Student: The target is a lipocalin-like domain-containing protein from Reichenbachiella.

Target sequence: MKKLNSKVKYTVLGLIAILVAVSMSSCDDETELEVKLFIEGTWNATSVTGGVSDDDGDGVSGTDEDPDWSITFNDDSYTVDGDAIIEGNGSYTVDGDKITLDPENGSPTSWKVEDINADYMRASYTDEGDDGSATIEIEFDKQ

Starting minibinder: KIFIILIFSKFKDAIDNNPDDIEEALKLLKEIISEDPDELSPAYIIILKFFIKILERKLKKSQ

In silico complex, binder last:
Amino acid sequence: MKKLNSKVKYTVLGLIAILVAVSMSSCDDETELEVKLFIEGTWNATSVTGGVSDDDGDGVSGTDEDPDWSITFNDDSYTVDGDAIIEGNGSYTVDGDKITLDPENGSPTSWKVEDINADYMRASYTDEGDDGSATIEIEFDKQ
Amino acid sequence: KIFIILIFSKFKDAIDNNPDDIEEALKLLKEIISEDPDELSPAYIIILKFFIKILERKLKKSQ
């Protein structure tokens, strides 16, 4: 913007302030409601990205664009079909933007839901330690 | 640190499409999971399984 008169300036600033205020009205409880609203059903994994890095920023990552597995959530339980990287079957809970998977055989994991709607989900699991970090991110399409 | 760097080095070498390096990396990754699972966080176990899956798929294509 090279030059704006005062009327246009105030109109643009007003629209920005309204957008900021609307965004600030959202709270963490809305994310939990969205997860609970959409999570039930069968989700096909469409992309898995996994990586590790050390404290110096050196690392390696890989992406699988053709995962061959799905996960189904029903009531308090989940099942896994196919050759998944997630242990299952088991129970799950939702707390805020997190889904904790508690498999019948294995250790619980807690996944942050980065995005979810009626057709799509993206979730991640990060473990940050003194030696570095490990991150897995999975994208899903709803069946 | 040294353990994580060793894993990354072996995986990186295997990704450059050398079949002998792929088989060596697979052997190492599987041994790590089987020998000392209590020393690894769940995230590292999942990532090791993910790397194994990628390398096994890559080995199939190279045959």

Tutor: All structures and binding outcomes here are predictions, with no measurements behind them.

Student: The first step edits the binder with I4L+K53W. I4 has no steady contact, while K53 rests against the target's D83 and hydrogen-bonds to its backbone. What happens?

Tutor: Predicted binding is weaker, so the starting design remains our template, the best so far. The variant cannot be placed confidently, leaving its contacts unknown. Tryptophan may be a poor substitute for a flexible, positive lysine beside an aspartate, but either edit could be responsible.

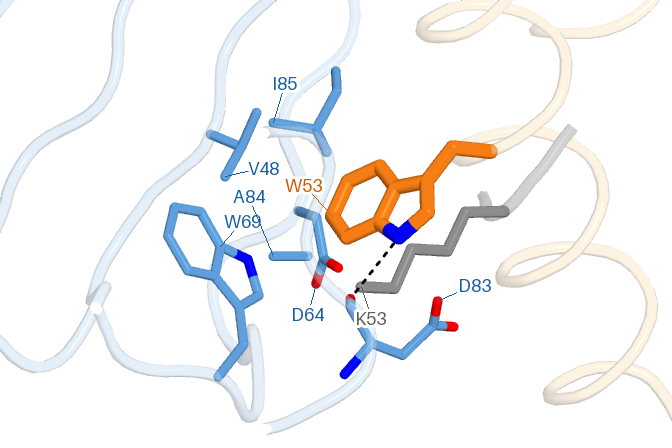
K53W near target D64, W69, D83 and I85, with the old side chain gray, the new one orange and target residues blue. The close-ups each come from a single predicted structure, whose polar contacts are dashed; the text counts only contacts that most of the models share.

Student: What about F11H+S41T? F11 touches the target's V60, and S41, in a loop, hydrogen-bonds to the target's D127.

Tutor: Computed binding is about level, and the template stays. H11 has no steady contact, while T41 keeps the hydrogen bond and leans against target D127. Threonine's hydroxyl probably does the same job as serine's.

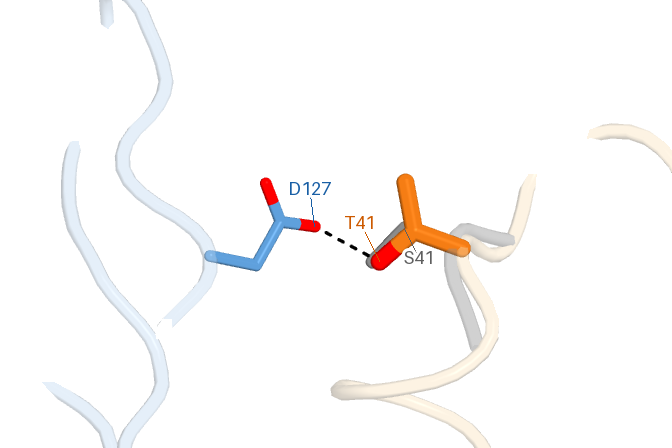
S41T beside target D127.

Student: Next is F50L+R57K, in helix 3. F50 lies across the target's V48, T49, G50, G62, T63 and D64, and R57 forms a salt bridge with that D64.

Tutor: Predicted affinity rises sharply, and both edits enter the template. L50 covers just target V48, T49 and G50. K57 keeps the salt bridge and adds a hydrogen bond to the backbone of target D66. Leucine may fit these strands more comfortably than a rigid ring, though the gain cannot be assigned to one edit.

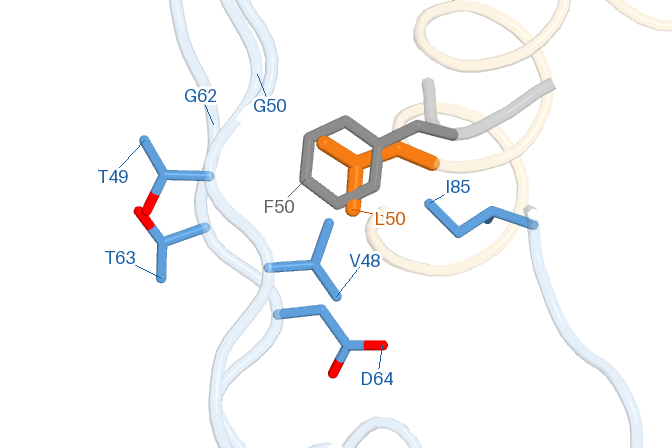
F50L among target V48, T49, G50, G62, T63 and D64.

Student: And A43G+L50E? A43 sits against the target's Y125 and D127, and L50 against its V48, T49 and G50.

Tutor: Computed binding goes down, so neither is kept. G43 hydrogen-bonds through its backbone to target D127 but leaves Y125, and E50 touches only target V48. Losing a methyl group and putting a charge beside valine both plausibly weaken nonpolar packing.

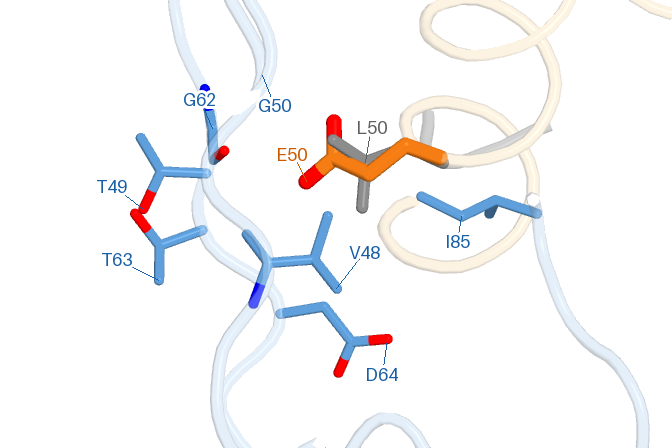
L50E near target V48, T49 and G50.

Student: How does K1Y+K53N fare? K1 touches the target's D131, and in this template K53 hydrogen-bonds to the backbone of target P67 and D83.

Tutor: Predicted affinity falls, and the template holds. Y1 still meets target D131, but N53 only grazes target D64, D83 and I85. Asparagine is probably too short to make lysine's hydrogen bonds. Each edit also removes a positive charge facing an acidic target.

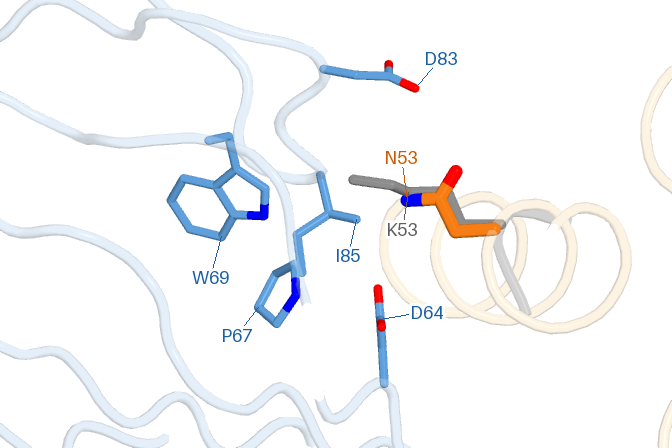
K53N with target D64, P67, D83 and I85.

Student: Then comes I2S+F8I, in helix 1. I2 has no steady partner, and F8 contacts the target's V52 and V60.

Tutor: Predicted binding is stronger, making this the template. I8 keeps both valines and also reaches target S53, D54, D58 and G59. Nearby, binder I4 now touches target D54 and D131, and binder K12 forms a salt bridge with target D58. The smaller, branched side chain may let the helix settle closer, although I2S could contribute too.

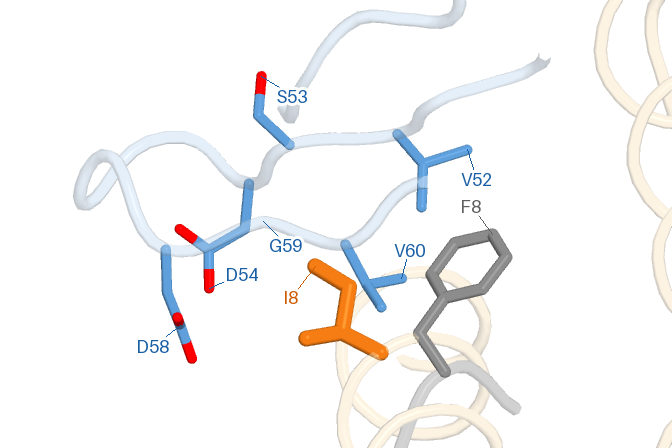
F8I among target V52, S53, D54, D58, G59 and V60.

Student: What does P42L+K49R do? P42 rests on the target's T109 and Y125, while K49 touches target I85 and forms a salt bridge with target E87.

Tutor: It lowers predicted affinity and is dropped. L42 meets target S107 and T109 but leaves Y125. R49 retains the salt bridge without touching target I85, and binder I46 loses target W111. Proline often suits the start of a helix, so replacing it might disturb how helix 3 meets these aromatic residues.

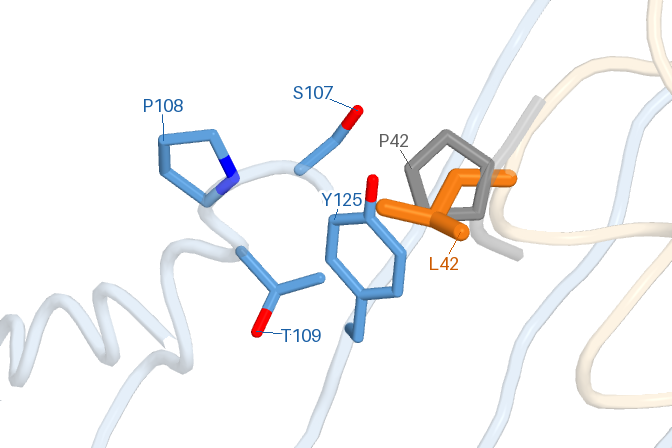
P42L near target S107, P108, T109 and Y125.

Student: And I4V alone? I4 lies against the target's D54 and D131.

Tutor: Predicted binding hardly changes, and the template keeps I4. Valine still touches target D54 but no longer D131, suggesting that the longer reach adds little.

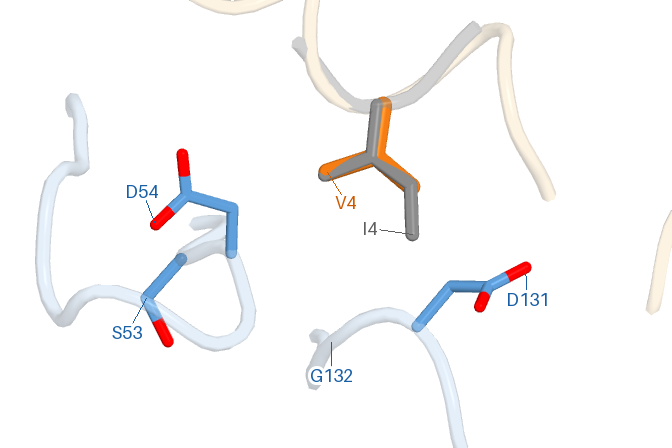
I4V with target S53, D54, D131 and G132.

Student: The next step is I8R+A43D. I8 covers the target's V52 to D54 and D58 to V60, and A43 meets its Y125 and D127.

Tutor: Computed binding goes down steeply, so the template is unchanged. R8 forms a salt bridge with target D58 but abandons V52 to D54, while binder K12 loses its own bridge to that aspartate. D43 hydrogen-bonds to target Y125 but brings its negative charge close to target D127. Repulsion and lost packing probably outweigh the new polar contacts.

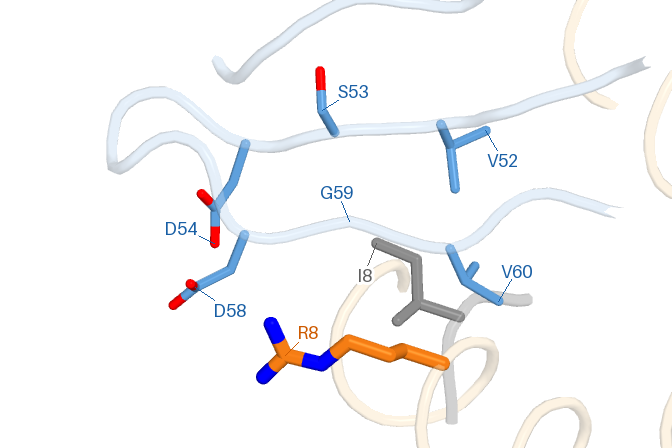
I8R among target V52, S53, D54, D58, G59 and V60.

Student: What about Y44T+L50F? Y44 leans on the target's V52 and A134, and L50 on its V48, T49 and G50.

Tutor: Predicted binding is much weaker, and both are discarded. T44 makes no lasting contact, whereas F50 keeps leucine's partners and adds target G62 and I136. Losing the tyrosine's broad surface may be costly. Phenylalanine at 50 is again on the weaker side of a comparison, but again another edit accompanies it.

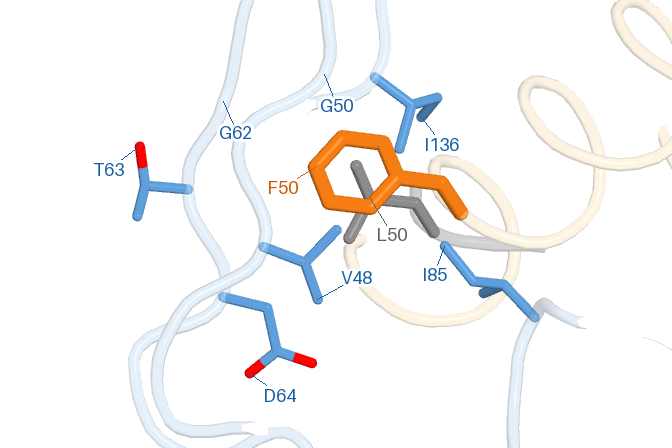
L50F near target V48, G50, G62 and I136.

Student: And S41L+I46D? S41 hydrogen-bonds to the target's D127, and I46 nestles among its I85, W111, Y125 and I136.

Tutor: There is a large fall in predicted affinity, so the template stands. L41 touches target D127 without the hydrogen bond, and D46 retains only target I136. Stripping water from a carboxylate in a hydrophobic cluster is expensive, which likely explains part of the fall. The missing hydroxyl may add to it.

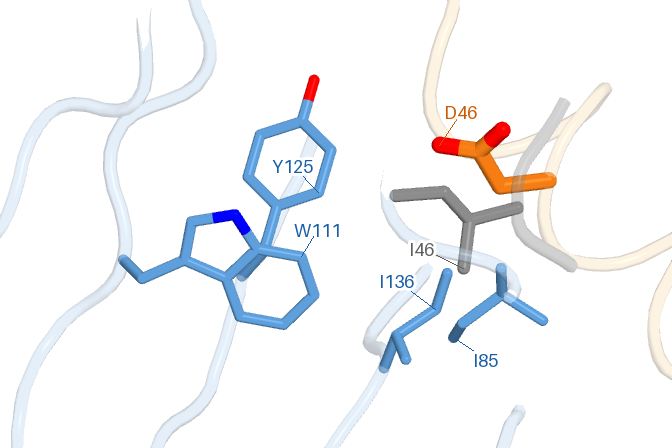
I46D among target I85, W111, Y125 and I136.

Student: What happens with I47N? I47 contacts the target's G50, G51, V52 and I136.

Tutor: Computed binding stays roughly where it was, and I47 remains. N47 still touches target G50 and V52, and hydrogen-bonds to the backbone of target G51 and T135. Those bonds may repay the lost hydrophobic contact, since a neutral amide can find partners where a strand's backbone is accessible.

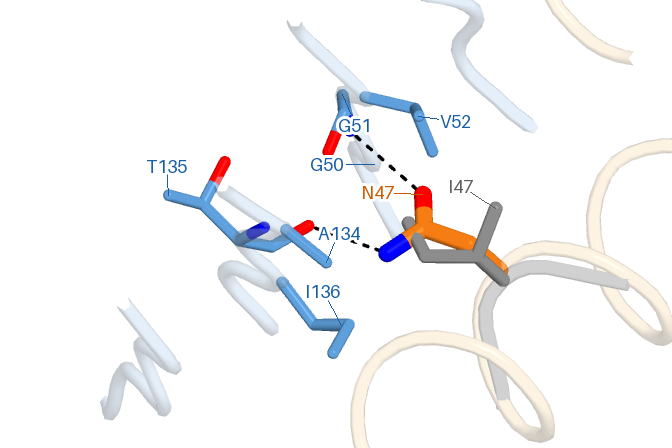
I47N with target G50, G51, V52, T135 and I136.

Student: And L50I, replacing the leucine that lies on the target's V48, T49 and G50?

Tutor: Predicted affinity is similar, so the template retains leucine. I50 touches target V48, G50, I85 and I136. With no other edit involved, this suggests that either branched hydrophobic side chain serves.

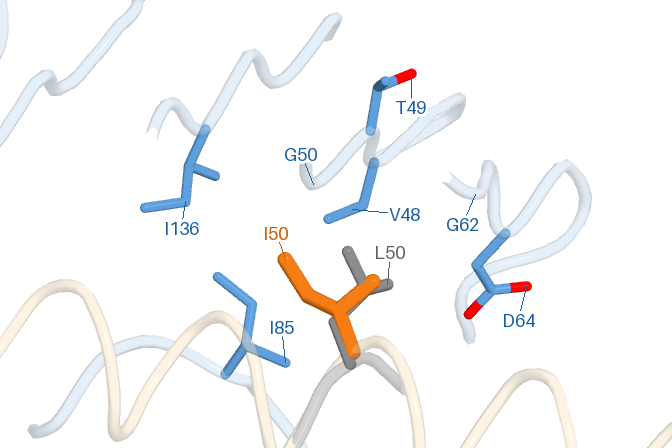
L50I near target V48, T49, G50, I85 and I136.

Student: Next is I4N+F51Y. I4 meets the target's D54 and D131, and F51 its G50, V60 and S61.

Tutor: Little changes in computed binding, and neither edit is carried forward. N4 touches target V52 and D54 and hydrogen-bonds to the backbone of target S53. Y51 lies against target G50, V52 and V60, with hydrogen bonds to the G50 and V60 backbone. Meanwhile, binder P42 and I46 lose target Y125, and binder Y44 loses target V52, so gains and losses may cancel.

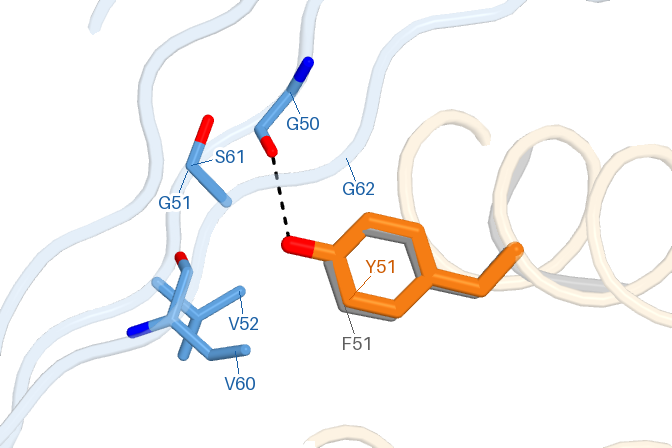
F51Y among target G50, V52, V60 and S61.

Student: How about F11Y+F51N? F11 rests on the target's V60 and G62, and F51 on its G50, V60 and S61.

Tutor: Predicted binding is far weaker, and the template keeps both phenylalanines. Neither new residue holds a steady contact, and binder I4 and I8 lose target D54. Hydrophobic cover around target V60 seems important. Since the earlier variant containing F11H held level, F51N is the likelier cause, though it is not tested alone.

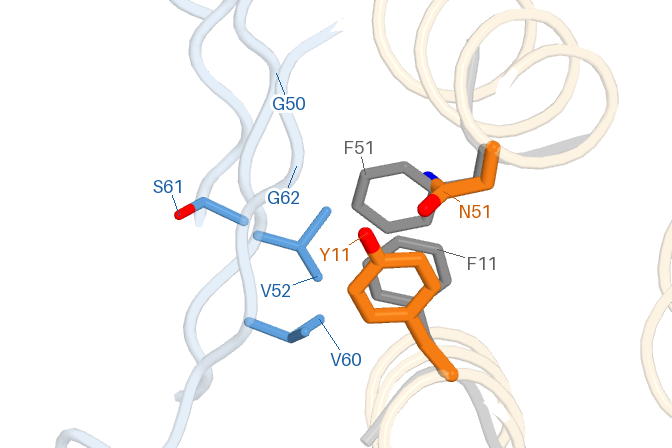
F51N and F11Y near target G50, V52, V60, S61 and G62.

Student: What follows from I7M+L50M? I7 only brushes the target's V52, while L50 sits on its V48, T49 and G50.

Tutor: Computed binding goes down, and the pair is set aside. M7 has no steady partner, while M50 keeps leucine's contacts and adds target G62, so the local contacts explain little. Binder I4 loses target D54 and D131, and binder I8 loses target S53, perhaps reflecting a shift in helix 1.

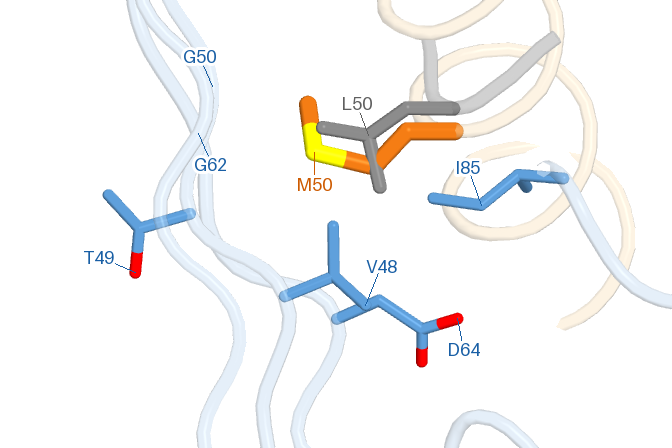
L50M with target V48, T49, G50 and G62.

Student: And I5K? I5, in helix 1, makes only glancing contact with the target's D54.

Tutor: Predicted affinity rises, and K5 joins the template. It lies against target D54 and forms salt bridges with target D54, D55 and D56. This edit stands alone, so the gain belongs to it, probably because a long, positive side chain complements an acidic patch that isoleucine scarcely uses.

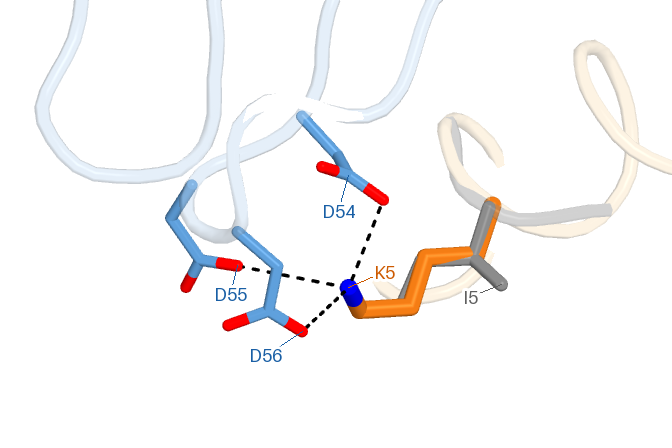
I5K beside target D54, D55 and D56.

Student: Which design comes out best overall?

Tutor: The one carrying I2S+I5K+F8I+F50L+R57K. Its predicted binding is far stronger than the starting design's, and its interface is modelled with confidence.

Final sequence: KSFIKLIISKFKDAIDNNPDDIEEALKLLKEIISEDPDELSPAYIIILKLFIKILEKKLKKSQ

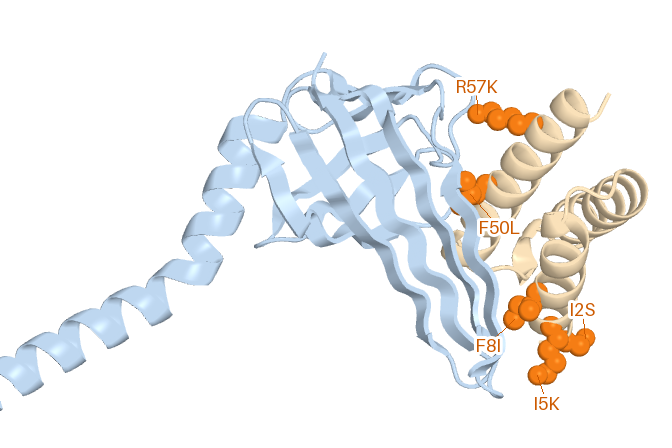
The whole final complex, with the target pale blue, the binder pale orange and side chains that differ from the start as orange spheres.

Student: So what does this target want from a binder?

Tutor: The predictions favor a hydrophobic center bordered by positive charges. On binder helix 3, that means I46 among target I85, W111, Y125 and I136, leucine or isoleucine at 50 against target V48, and an aromatic ring at 51 over target V60. Binder P42 and A43 fit against target Y125, and binder Y44 covers target V52 and A134. On helix 1, they favor a compact, branched I8 between target V52 and V60.

Around that center, they favor lysines facing the target's acids: binder K5 with D54 to D56, K12 with D58, K49 with E87, K53 with D83, and K57 with D64. A small hydroxyl side chain at binder position 41 suits target D127. Binder position 4 is fairly tolerant, and 47 accepts either isoleucine or an asparagine that bonds to the target's backbone.

The predictions disfavor acidic residues at binder positions 43, 46 and 50, arginine at 8, small polar replacements for the rings at 44 and 51, and the loss of K53. Phenylalanine and methionine at 50 also appear in variants with weaker predicted binding, despite touching more of the target. These warnings all come from paired edits, so they are less certain than the predicted benefit of lysine at position 5.